Minibinder substitutions against a gp53-like domain

The binder covered a largely hydrophobic strand surface, edged by loops and charged residues, on a gp53-like domain-containing protein from Citrobacter portucalensis. All structures and outcomes here were computed, and none was tested experimentally.

Target sequence: GSQLGQLPGMDLFSSTIAGTGEKAIPDFNTGTGIFILKWGVIAAAPTGGGDVTTRFQTPFPNKCLRVFAIADYEPGTGNVMYIAVNNSTLQLDKFISRYAGTANYTSGVYFALGY

Starting binder, 94 residues: SEDLLSFELGGGEYRVDPKQLKELLKMLKQFLKMLMEQARETGSEEMFQQIRDFKEMLDEIKKQIKKHGVPGEEEFMEEIEEMQEEIEEFLESQ

The binder laid its second and third helices across target Phe35, Leu37, Phe68, Ile70 and Tyr82, while the loop before helix 2 met target Asp27 and Phe28. Each variant was made from and compared with the reference, the best design up to that point. Substitutions always refer to the binder.

Variant 1. His68→Leu ranked about level with the reference, the starting design, and was not kept. Both side chains rested against target Ile34 from helix 3, suggesting that this contact did not need histidine's polar ring.

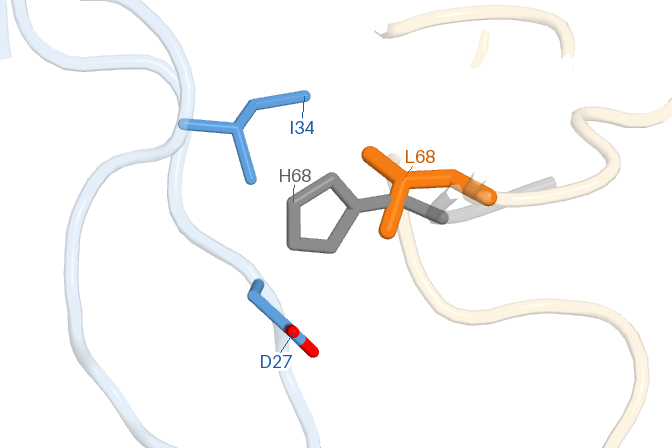
His68→Leu beside target Asp27 and Ile34, with the old side chain gray, the new one orange and target residues blue. In every panel, a dashed line is a polar contact in that particular model; the text goes by what most predictions agree on, which may be fewer bonds.

Variant 2. Asp17→Ile was computed to be neutral and was set aside. The loop aspartate had lain against target Phe28, whereas isoleucine found no steady partner. The binder shifted, and its Arg15 lost target Asp27 and Phe28. New contacts, including binder Leu21 with target Phe35, may have compensated.

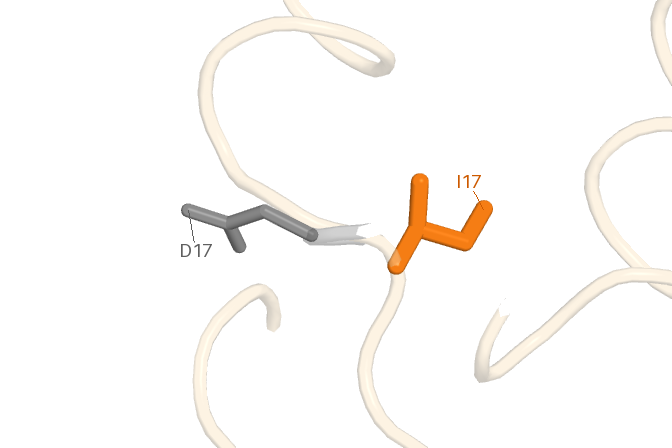
Asp17→Ile, with the old binder laid onto the new pose.

Variant 3. Leu21→Phe with Ser44→Ala left predicted binding essentially unchanged, and neither was retained. In helix 2, leucine had grazed target Ile25, and phenylalanine merely grazed target Pro26. Alanine kept the loop serine's contact with target Tyr82. The pose moved, again costing binder Arg15 its contacts.

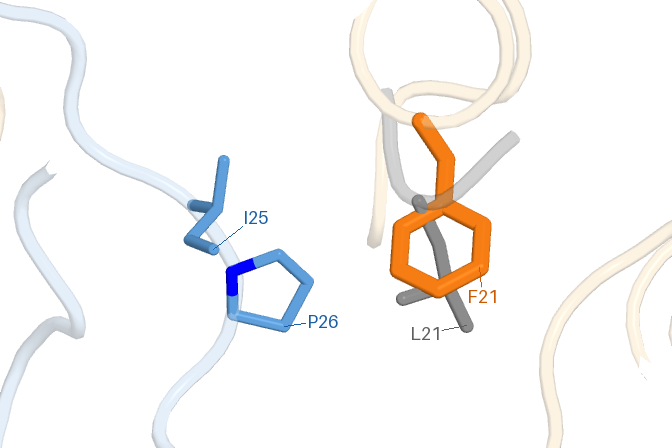
Leu21→Phe near target Ile25 and Pro26.

Variant 4. Asp53→Glu with Phe54→Leu ranked lower and was dropped. The longer glutamate still touched target Arg66 but lost aspartate's salt bridge to it. Leucine stayed on target Phe68, though without an aromatic ring to offer. Either helix 3 change could have caused the decline.

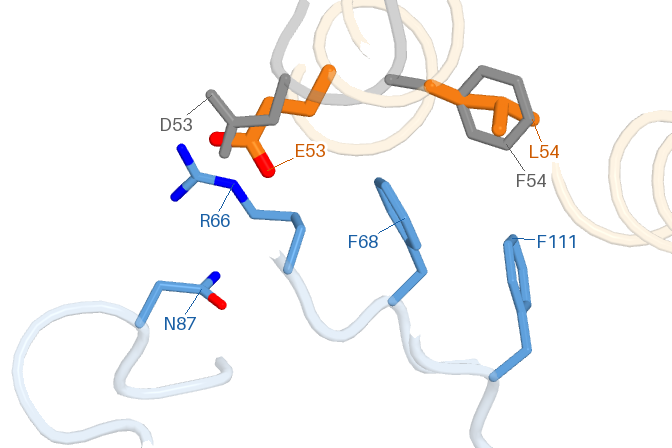
Asp53→Glu and Phe54→Leu with target Arg66, Phe68 and Phe111.

Variant 5. Gln20→Asn underperformed in silico and was discarded. Glutamine had packed against target Ile25 from helix 2. Asparagine is shorter and less suited to helices, which may have mattered, but the variant's placement was too uncertain to support a structural explanation.

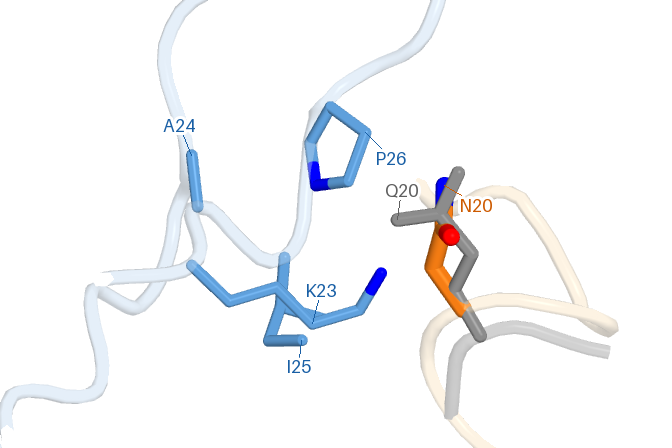
Gln20→Asn near target Lys23, Ile25 and Pro26.

Variant 6. Arg15→Lys was predicted to diminish binding and was not adopted. The loop arginine had formed a salt bridge with target Asp27 and a backbone-to-backbone hydrogen bond with target Phe28. Lysine only packed against that phenylalanine, so preserving charge did not preserve the geometry. The binder also shifted, and its Glu56 replaced its Asp53 as the partner of target Arg66.

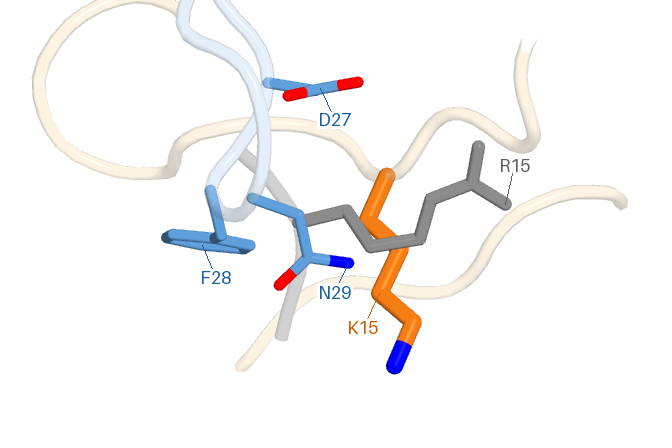
Arg15→Lys beside target Asp27, Phe28 and Asn29.

Variant 7. Gln50→Met was computed to be unfavorable, so the reference stood. From helix 3, glutamine had touched target Phe68 and hydrogen-bonded to the backbone of target Ala69 and Ile83. Methionine kept only the packing. Lacking an amide, it probably left those backbone groups unsatisfied.

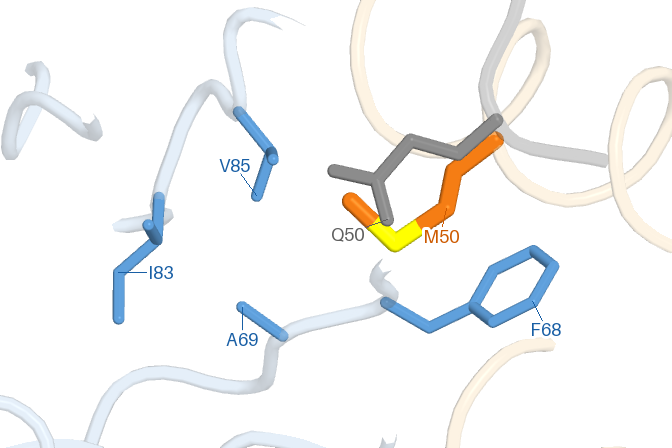
Gln50→Met among target Phe68, Ala69 and Ile83.

Variant 8. Phe54→Val ranked far lower and was rejected. Phenylalanine had sat against target Phe68, while the valine variant could not be placed reliably. Valine is small and a poor helix former. Together with variant 4, the result suggested that this position benefited from a large aromatic side chain.

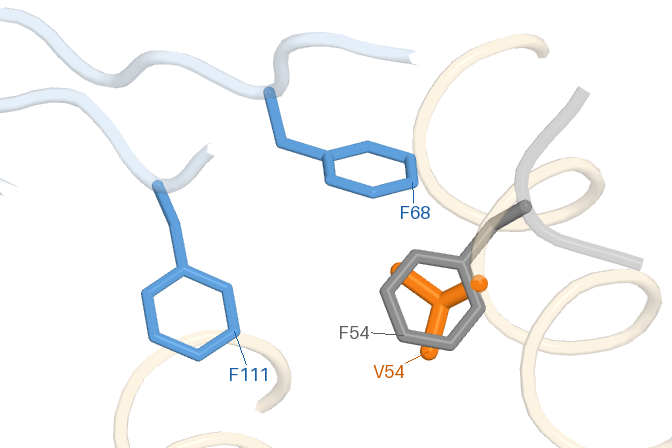
Phe54→Val near target Phe68 and Phe111.

Variant 9. Leu21→Ile performed much like the reference in silico and was not kept. Isoleucine packed against target Ile25 and Phe35, where leucine had only brushed the former. Losses elsewhere, including binder Met27 with target Trp39, may have offset the gain.

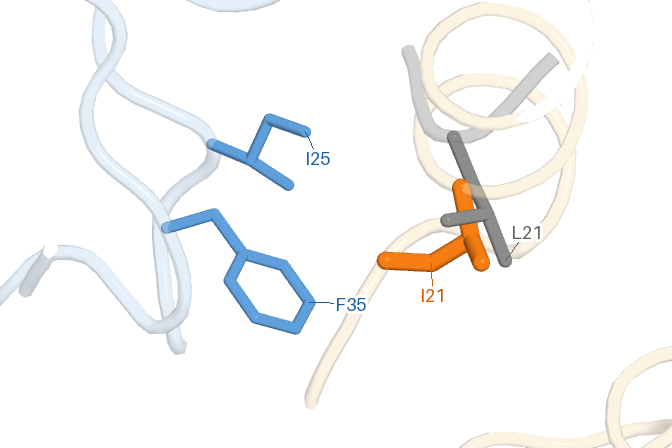
Leu21→Ile beside target Ile25 and Phe35.

Variant 10. Glu23→Gln was predicted to boost binding and became the reference. This helix 2 position gave up its salt bridge to target Lys23 but remained in contact with it. Nearby, binder Phe31 moved from target Phe68 and Ile70 toward target Leu37, and binder Leu35 and Phe54 reached target Phe111. That repacking may have outweighed an ion pair, which often contributes little at a solvated edge.

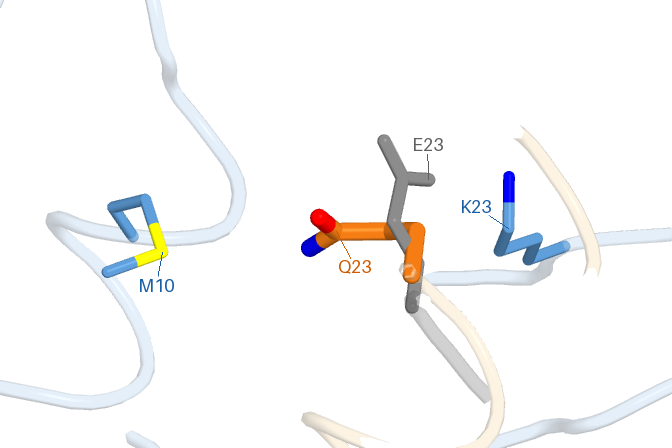
Glu23→Gln beside target Met10 and Lys23.

Variant 11. Arg15→Asn with Gln50→Ile underperformed badly in silico and was discarded. Asparagine lost the salt bridge to target Asp27, but kept the backbone bond to target Phe28 and hydrogen-bonded to target Asn29. Isoleucine stayed on target Phe68 without glutamine's backbone bonds, and the pose shifted. The loss at binder position 50 echoed variant 7, although the two effects could not be separated.

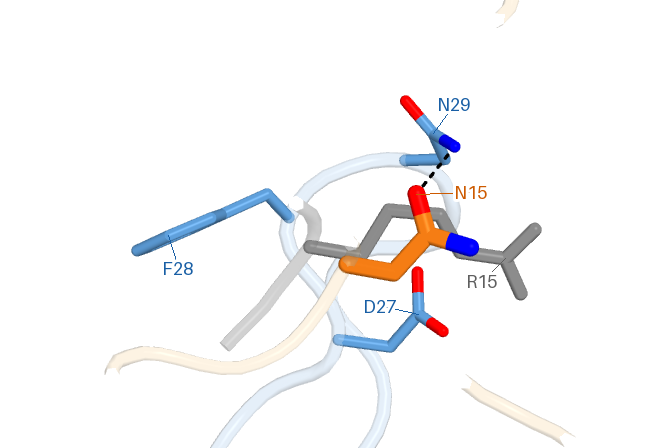
Arg15→Asn beside target Asp27, Phe28 and Asn29.

Variant 12. Ile61→Val ranked higher and was carried forward with Glu23→Gln. The smaller helix 3 side chain kept target Phe35 and let go of target Leu113. Binder Leu21 now reached target Phe35 and binder Gln64 reached target Tyr115, so trimming a methyl group may have let the helices settle more closely.

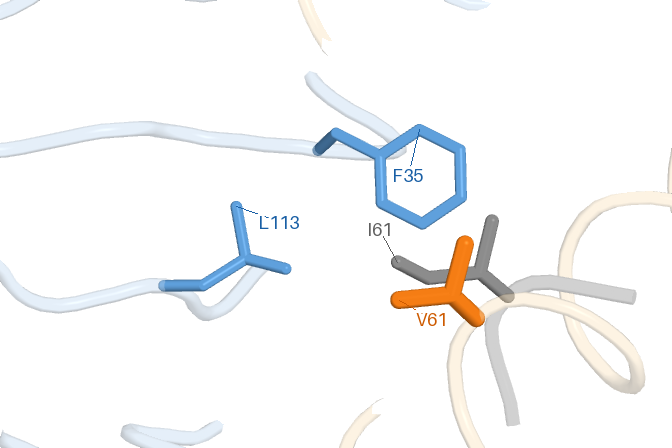
Ile61→Val with target Phe35 and Leu113.

Variant 13. Arg15→Tyr was computed to make little difference and was not retained. Tyrosine lost the salt bridge but packed along target Asp27, Phe28 and Asn29 and kept the backbone bond to target Phe28. Its broad ring apparently made up for the missing charge.

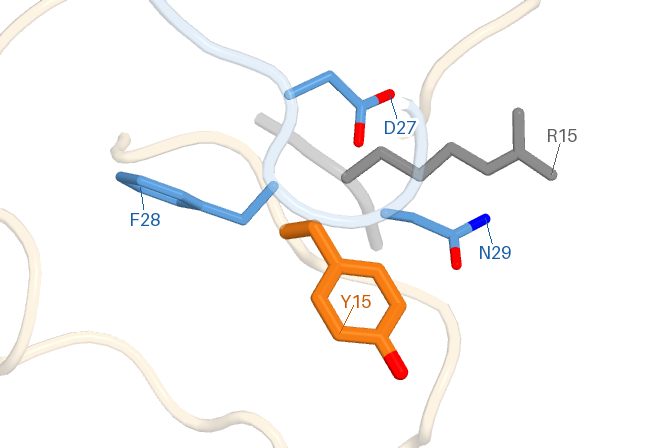
Arg15→Tyr along target Asp27, Phe28 and Asn29.

Variant 14. Met34→Phe ranked below the reference and was dropped. Both residues met target Ile70 from helix 2, but binder Phe31 lost target Leu37, and binder Leu35 lost target Ile70 and Phe111. The rigid ring probably disturbed neighbors that flexible methionine had accommodated.

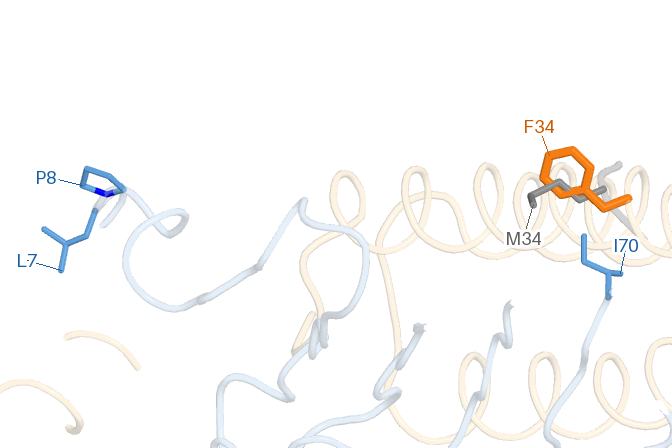
Met34→Phe near target Leu7, Pro8 and Ile70.

Variant 15. Met27→Tyr with Gln38→Glu was predicted to diminish binding, and neither helix 2 substitution was kept. Tyrosine held target Leu37 and exchanged target Met10 for Leu12. Glutamate stayed on target Ile70 but lost the hydrogen bond to the backbone of target Ala71, plausibly because a carboxylate cannot donate one. Neither change was tested alone.

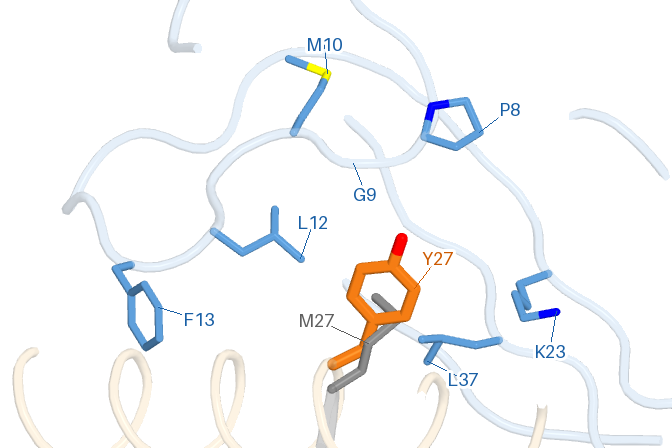
Met27→Tyr near target Met10, Leu12, Phe13 and Leu37.

Variant 16. Gln38→Val with Met47→Phe was computed to be strongly unfavorable and was rejected. Valine made no steady contact, giving up glutamine's packing on target Ile70 and backbone bond to target Ala71. In helix 3, phenylalanine hardly reached target Tyr82, which methionine had rested against. The binder shifted and lost further hydrophobic contacts, and either substitution could have been responsible.

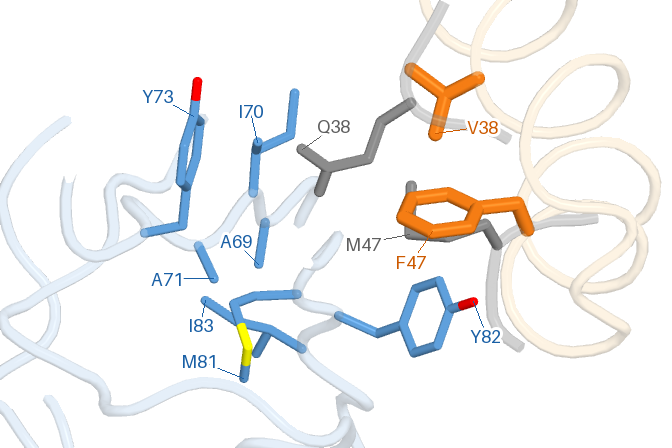
Gln38→Val and Met47→Phe near target Ile70, Ala71 and Tyr82.

Variant 17. Arg15→Pro ranked much lower and was not adopted. Proline only skimmed target Phe28, losing the backbone bond to it and all contact with target Asp27 and Asn29. With no backbone NH and a restricted conformation, it probably prevented the loop pairing that tyrosine had preserved. Binder Leu24 also came off target Leu37.

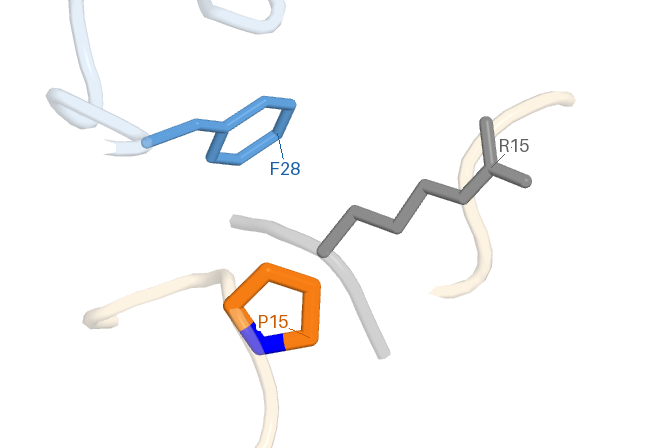
Arg15→Pro near target Phe28, with the old binder laid onto the new pose.

Variant 18. Glu2→Leu had no clear effect on predicted binding and was set aside. Neither residue made steady contact with the target from the binder's N-terminal loop, which likely explained the indifference.

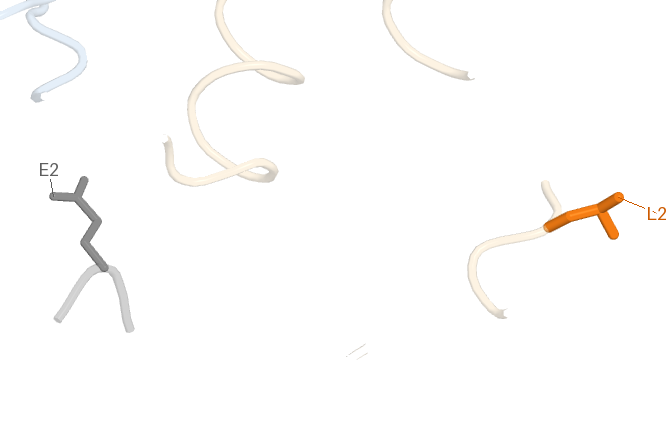
Glu2→Leu, with the old binder laid onto the new pose.

Variant 19. Phe31→Ile with Gln64→Arg outperformed the reference in silico, and both were kept. In helix 2, isoleucine retained target Leu37 and Phe111 and traded target Met10 for Phe13. Binder Met34 gained target Phe111 as binder Leu35 and Phe54 left it. In helix 3, arginine kept glutamine's packing on target Phe35 and Tyr115 and added a hydrogen bond to the backbone of target Ile34. Either the repacking or the new bond could have helped.

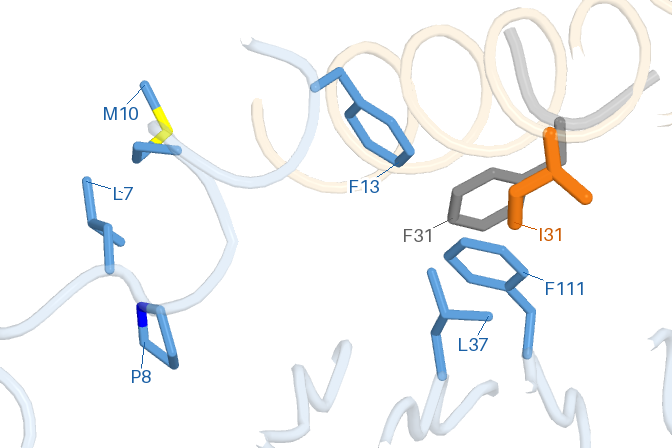
Phe31→Ile among target Met10, Phe13, Leu37 and Phe111.

The best design was variant 19, carrying Glu23→Gln, Phe31→Ile, Ile61→Val and Gln64→Arg. It ranked far above the starting design, and its interface was predicted with confidence.

Final binder: SEDLLSFELGGGEYRVDPKQLKQLLKMLKQILKMLMEQARETGSEEMFQQIRDFKEMLDEVKKRIKKHGVPGEEEFMEEIEEMQEEIEEFLESQ

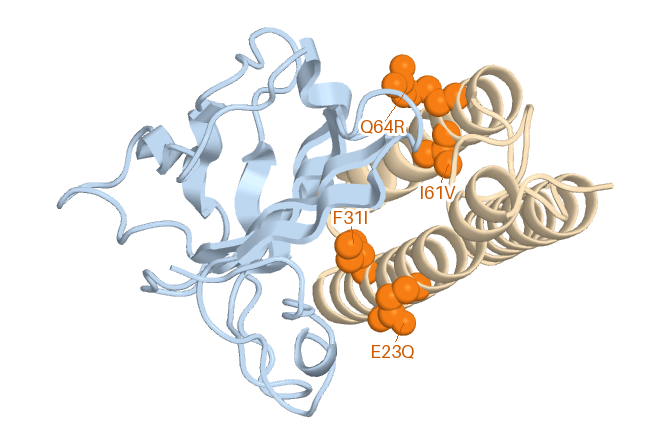
The final complex, with the target pale blue, the binder pale orange and side chains that differ from the start as orange spheres.

Overall, the predictions favored a hydrophobic binder face of carefully matched size. Binder Leu24, Met27, Ile31, Met34 and Leu35 covered the patch around target Phe13, Leu37, Ile70 and Phe111, and binder Met47 met target Tyr82. Target Phe68 appeared to want an aromatic partner at binder position 54, whereas target Phe35 was better served by valine than isoleucine at binder position 61. Extra bulk was no general remedy: every variant that replaced an interface methionine with an aromatic residue ranked lower, though only Met34→Phe was tested alone.

The predictions also favored polar side chains that reached the target's backbone: binder Gln50 at target Ala69 and Ile83 and, on evidence from paired substitutions only, binder Gln38 at target Ala71 and binder Arg64 at target Ile34. Salt bridges mattered less consistently. Neutral glutamine was preferred opposite target Lys23, and either arginine or tyrosine served at binder position 15, although binder Asp53 seemed worth keeping opposite target Arg66. The changes to avoid were proline or lysine at binder position 15, shortening binder Gln20, shrinking binder Phe54, and removing the amides of binder Gln50 and probably Gln38.